Q: The target is dynein axonemal light chain 1: MAKATTIKEALARWEEKTSQKPSEAREIKLYAQIPPIEKMDASLSTLSNCEKLSLSTNCIEKIANLNGLKNLRILSLGRNNIKNLNGLEAVGDTLEELWISYNFIEKLKGIHVMKKLKILYMSNNLVKDWAEFVKLAELPCLEDLVFVGNPLEEKHSAEGNWVEEATKRVPKLKKLDGTPVIKEDEEEDN

The starting minibinder is: MSIVEKIEEMVKEVLEETGKPLEEIKDLVQKVVEDFEENQEEYIFNGNKTLEEHLKEALEELKKQ

The two are predicted to dock like this:
């Protein structure tokens, strides 16, 4: 069996195909490596100019080595094997979009470090408790959430109350699962 | 079976059936995944096909060439 593709190998192939140096690039796409990437290794720390990094459709279990990505605005980790958010703190001051759908995330511990996060796509994870969901209210800039396919959402959609219960707990949301959130009229009847 | 495992199986099958360069097969897979990545809302909310289904279609077209 072929060994996993390392980040270093993926970057070398990316450089050959694009004729761009990874350390100078603003956007780096490492989708669906074959064989897949399994580890976010230290080669990532050299990507100081990168504003958008995609590692989707690989076999990554742990978020790591983001300290050098001082300009990162968009991170895609969709369709990996990620179980928790440890490691995101390194980009908490800059990240505006996190695409992490189709992983195994049950707990949102640490999400509050994301000071600028506006868009969170985390469909098809394993979040089942309102106690975890309410942590999203700690995100000062969150506006657009995709959460469909989590057990919590599936249960409450079956009960007919998902949107009402979710928007009550994270009232700043402007968009939920692709649909604009409609707020009640705030005009007083005085 | 994970989508990554399915991708590896599909690539192996296409390689064995066509003898095309492995890099050409990998490049097609990556283009399909890139389209999904760059158009997520369209595929999450307006699409009728999964990533797996799109990959199968693209790879079947490659076999015909």
């Amino acid at each position: 069996m072929a060994k996993a593709t390392t980040i270093k190998e993926a970057l070398a192939r990316w450089e050959e195909k694009t004729s761009q140096k990874p350390s100078e690039a603003r956007e780096i796409k490492l989708y669906a490596q074959i064989p897949p990437i399994e580890k976010m290794d230290a080669s990532l720390s050299t990507l100081s100019n990168c504003e958008k990094l995609s590692l989707s459709t690989n076999c990554i279990e742990k978020i790591a080595n983001l300290n050098g990505l001082k300009n990162l605005r968009i991170l895609s980790l969709g369709r990996n094997n990620i179980k928790n958010l440890n490691g995101l703190e390194a980009v908490g001051d800059t990240l505006e979009e996190l695409w992490i759908s189709y992983n195994f995330i049950e707990k949102l511990k640490g999400i509050h470090v994301m000071k600028k996060l506006k868009i969170l796509y985390m469909s098809n994870n394993l979040v089942k408790d309102w106690a975890e969901f309410v942590k999203l209210a700690e995100l000062p800039c969150l506006e657009d959430l995709v959460f469909v396919g989590n057990p919590l959402e599936e249960k409450h959609s079956a009960e007919g109350n998902w949107v009402e219960e979710a928007t009550k707990r994270v009232p700043k949301l402007k968009k939920l699962d692709g649909t604009p959130v409609i707020k009640e009229d705030e005009e007083e009847d005085n | 079976m994970s989508i990554v495992e399915k991708i590896e199986e599909m690539v192996k099958e296409v390689l064995e059936e066509t003898g095309k360069p492995l890099e050409e097969i990998k490049d097609l897979v990556q283009k399909v995944v890139e389209d999904f990545e760059e158009n997520q809302e369209e595929y999450i909310f307006n699409g009728n096909k999964t990533l797996e289904e799109h990959l199968k279609e693209a790879l079947e077209e490659l076999k015909k060439q």

A: All structures and binding changes here are computed by a model, not measured.

Q: Say we engineer E8Q/E41K into the binder. E8 grazes target P35 and P36, while E41 hydrogen-bonds to target Y121 and pairs with K175, close to the acidic D144. Is the prediction gain, loss or no real change?

A: No real change, so the parent sequence stays. Q8 remains peripheral. K41 keeps the Y121 bond and pairs with target D144 instead, probably trading one salt bridge for another.

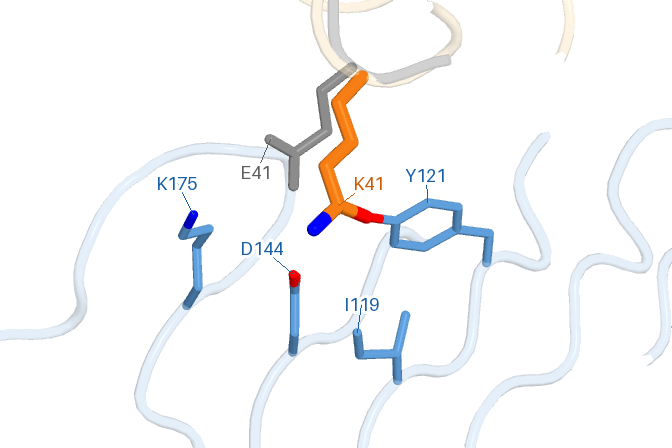
E41K beside target Y121, D144 and K175, with the old side chain gray, the new one orange and target residues blue. Only one of the repeated predictions is pictured each time, with dashes for its possible hydrogen bonds; a bond that most other predictions lack is treated as absent in the text.

Q: Binder E37 hydrogen-bonds to target S54, S56 and S76 and rests against Y31 and W99. Does E37K make a stronger predicted partner?

A: No, a far weaker one, and it is dropped. The model cannot place this variant reliably. Lysine presumably cannot replace a carboxylate that accepts bonds from the serine hydroxyls.

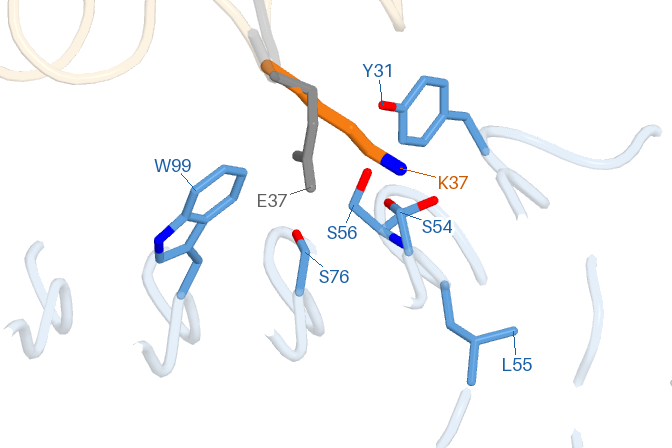
E37K laid onto the earlier design's pose, near target Y31, S54, S56, S76 and W99.

Q: Binder I7 touches target I34, and D27 forms salt bridges with target R13 and K17. How does I7M/D27K compare in predicted affinity?

A: It falls short of the parent sequence. M7 reaches target A32 as well as I34, but K27 has no lasting contact. The lost salt bridges are the likelier cause, though neither swap is tested alone.

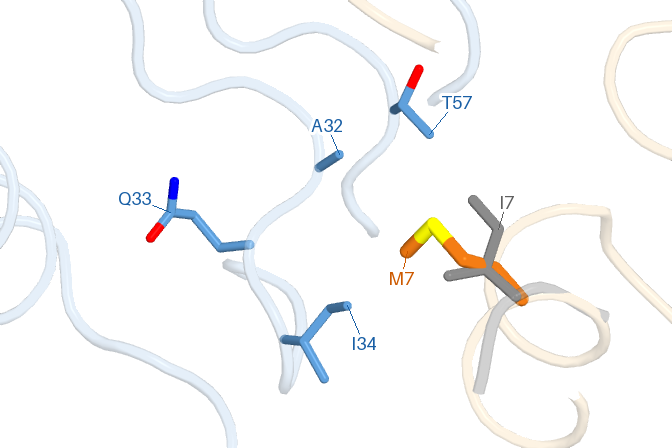
I7M near target A32, Q33, I34 and T57.

Q: Binder N46, in a loop, has no persistent target contact. Is N46D expected to enhance or reduce affinity?

A: It is expected to enhance it, and becomes the parent sequence. D46 only brushes target R79, while elsewhere binder E8 and V11 settle against target P36 and I34. Longer-range attraction to the arginine may help, but the direct contacts explain little.

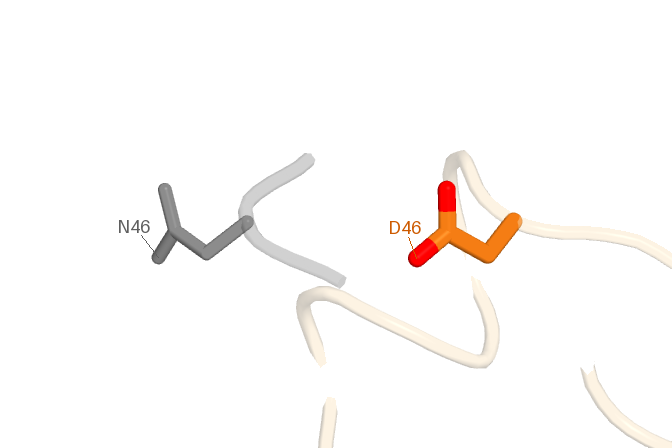
N46D, with the old binder laid onto the new pose and no target residue close enough to draw.

Q: Binder F45 lies against target D177 and G178, and T50 makes no regular contact. Does F45Y/T50I raise, lower or preserve predicted binding?

A: It raises it, and both swaps carry forward. Y45 sits against target V148, binder I44 now meets target D177, and I50 stays off the interface. Tyrosine may suit this partly polar patch, but the credit cannot be split between the swaps.

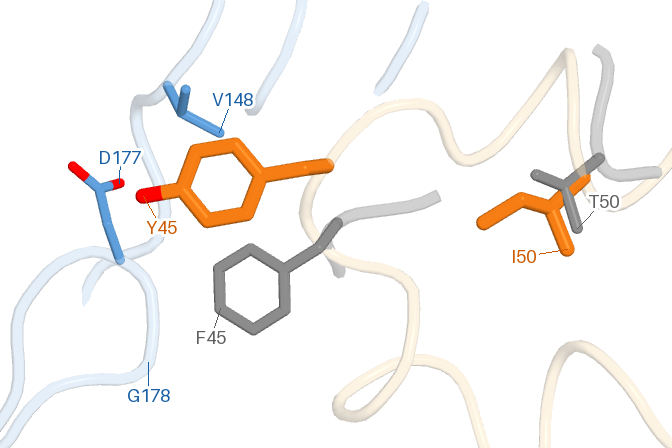
F45Y/T50I, shown with target V148, D177 and G178.

Q: Binder E37 now pairs with target R79 as well as bonding to the serines. Choose a predicted label for E37L: beneficial, detrimental or neutral.

A: Strongly detrimental, so E37 stays. Leucine touches target Y31 but makes none of those polar bonds. With lysine also faring badly, the site seems to need the carboxylate itself.

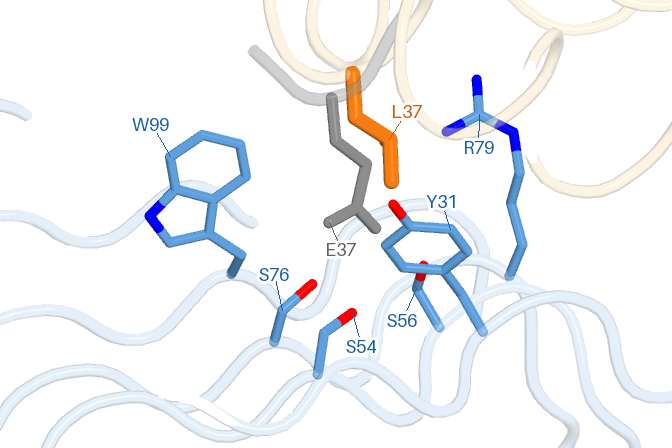
E37L among target Y31, S54, S56, S76, R79 and W99.

Q: Binder K26 leans on target R13 and I34 and bonds to the I34 backbone, while E38 skims target K29. Say we introduce K26R/E38Q: predicted gain, loss or no real change?

A: No real change, and neither swap is kept. R26 preserves the I34 contacts but sits near the like-charged R13, and Q38 remains marginal. Binder E23 and D27 lose their bridges to target R13, perhaps offset by E23 pairing with target K17.

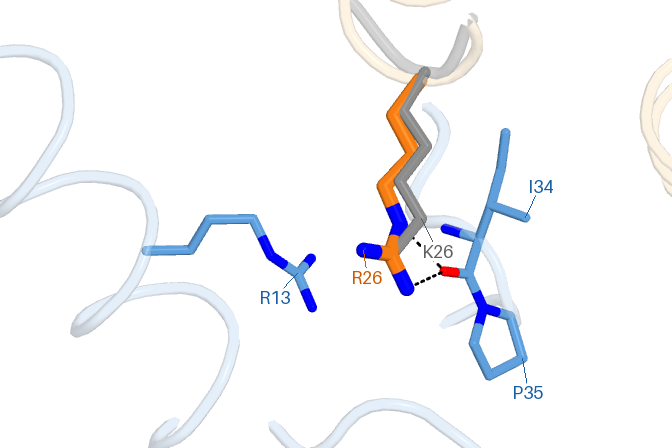
K26R beside target R13, I34 and P35.

Q: Binder I44 nestles against target V146 and D177, and the G47 backbone bonds to target Y102. Is I44V/G47L modelled as a stronger partner?

A: No, a much weaker one, and it is discarded. V44 loses its hold on the target, while L47 keeps the backbone bond and adds contact with Y102. Valine may be too short, or the binder may need glycine's flexibility where its third helix begins.

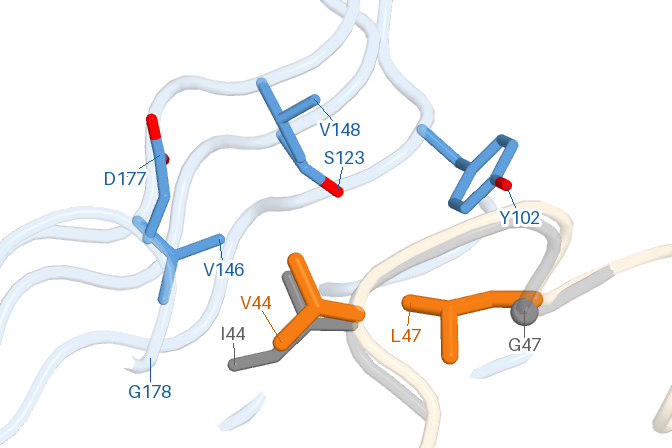
I44V/G47L near target Y102, S123, V146, V148, D177 and G178.

Q: Binder I3 rests on target R79. How does I3V compare with the parent sequence in computed affinity?

A: It matches closely, and I3 stays. Valine still reaches R79, so the extra carbon appears to add little.

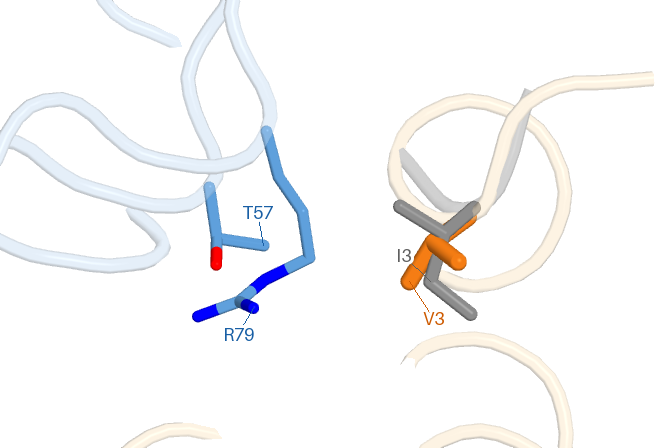
I3V beside target T57 and R79.

Q: Binder E38 makes only glancing contact with target K29. Is E38D expected to enhance or reduce affinity?

A: Neither is expected, so the parent sequence stands. The shorter D38 loses that contact, which probably contributes little in this design.

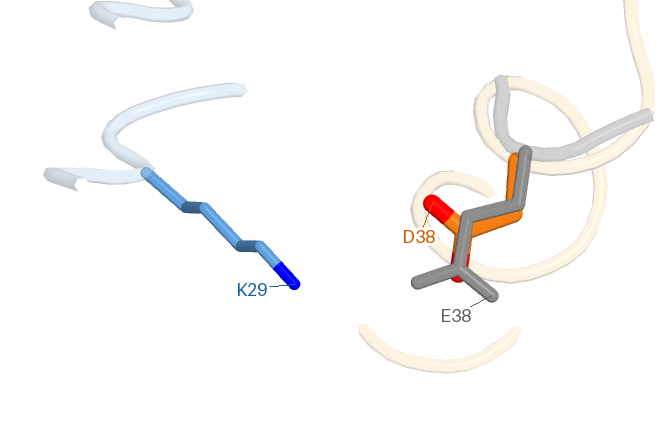
E38D near target K29.

Q: Binder Q30 hydrogen-bonds to target R13 and the Y31 backbone. N48 lies against target R79 and Y102, with its backbone bonded to Y102. Does Q30L/N48F raise, lower or preserve modelled binding?

A: It lowers it sharply and is not kept. L30 touches target A32 without either hydrogen bond, and F48 holds Y102 but loses R79. Binder E23 and D27 also lose their bridges to target R13. A weakened polar network is a plausible cause, though either swap could be responsible.

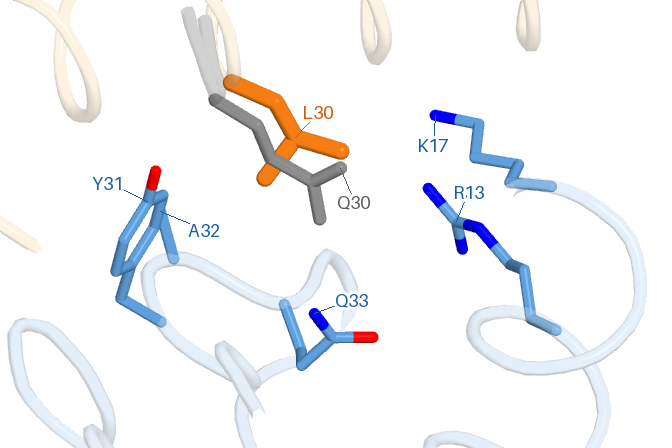
Q30L among target R13, K17, Y31, A32 and Q33.

Q: Binder V4 fits against target P36, T57, N58 and C59. E34 pairs with target K29 and bonds to Y31. Is V4Q/E34I predicted to be beneficial, detrimental or neutral?

A: Detrimental, so both swaps are dropped. Q4 gains backbone bonds to target N58 and R79 but leaves T57. Binder I34 still touches target K29 and Y31, without the polar bonds. Losing the salt bridge or valine's compact fit may outweigh the gains.

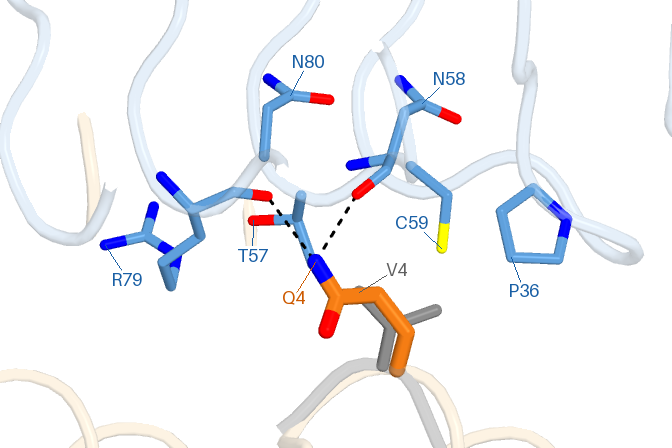
V4Q among target P36, T57, N58, C59, R79 and N80.

Q: Binder E41 now only grazes target Y121. Say we make E41D: does the model give a gain, a loss or no real change?

A: A gain, and this becomes the parent sequence. D41 touches Y121 just as lightly. Elsewhere, binder E37 gains contact with target Y31 while binder E34 loses its hydrogen bond there. Aspartate may favor a useful loop shape, but the contacts offer no clear explanation.

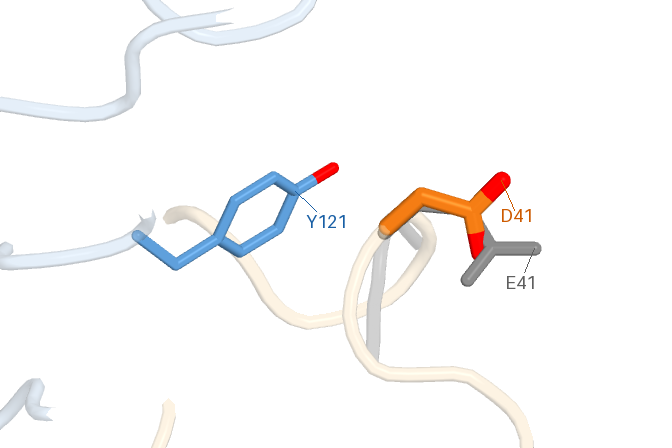
E41D beside target Y121.

Q: Binder E34 pairs with target K29 and rests on Y31. Y45 touches target V148 and bonds to the D177 backbone. Would E34W/Y45V be a stronger predicted partner?

A: No, a weaker one, and it is set aside. W34 covers target K29 and Y31 without the salt bridge, and V45 no longer reaches the target. Both variants lacking E34 fare worse, suggesting that its charge matters, though each carries a second swap.

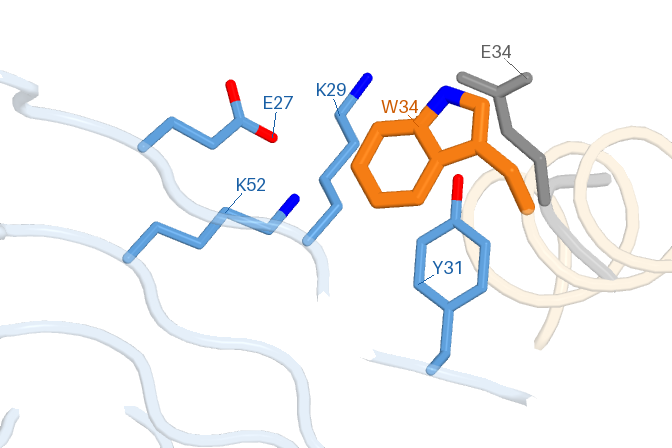
E34W near target E27, K29, Y31 and K52.

Q: Binder E23 forms a salt bridge with target R13. How does E23M compare in predicted affinity?

A: It falls short, so E23 stays. Methionine lies against R13 but cannot complement its charge, and binder K26 and Q30 lose their R13 contacts too. The acid probably helps organize this cluster.

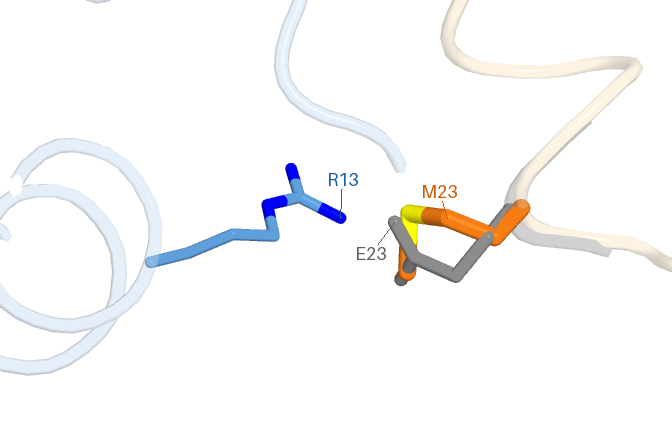
E23M beside target R13.

Q: Which design is best overall?

A: The one carrying E41D/F45Y/N46D/T50I, predicted to bind far better than the start, with a confidently modelled interface: MSIVEKIEEMVKEVLEETGKPLEEIKDLVQKVVEDFEENQDEYIYDGNKILEEHLKEALEELKKQ

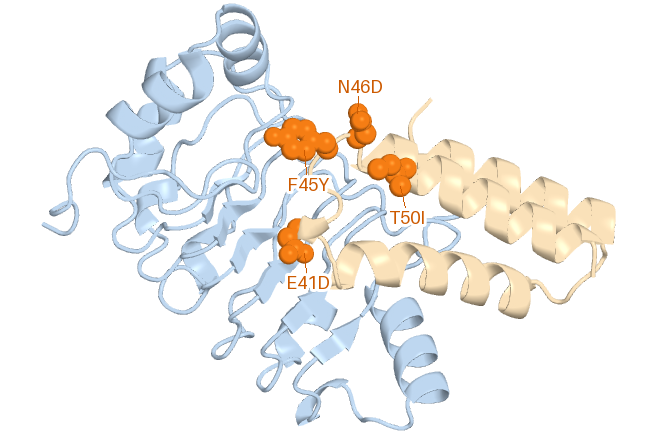
The final complex, with the target pale blue, the binder pale orange and side chains that differ from the start as orange spheres.

Q: What does this target want from a binder?

A: Most clearly, the predictions favor glutamate at binder position 37, bonded to target S54, S56, S76 and R79. They also favor acids facing the target's basic residues: E23 at R13 and, on evidence from paired swaps, D27 at R13 and K17 and E34 at K29. Binder Q30 adds hydrogen bonds to target R13 and Y31.

Compact nonpolar side chains at binder positions 3, 4, 11, 29 and 33 cover target R79, P36, I34 and Y31, though only position 3 is tested alone. In and just after the binder's loop, the model prefers aspartate at 41 and 46, for unclear reasons. Paired swaps also point to I44 and Y45 reaching target V146, V148 and D177, and to G47 and N48 beside target Y102.

The predictions argue against making the paired acids basic or hydrophobic, especially E37, and more tentatively against shrinking binder residues 44 and 45 or adding bulk at 47 and 48. Conservative swaps at binder positions 3, 8, 26 and 38 appear to be tolerated.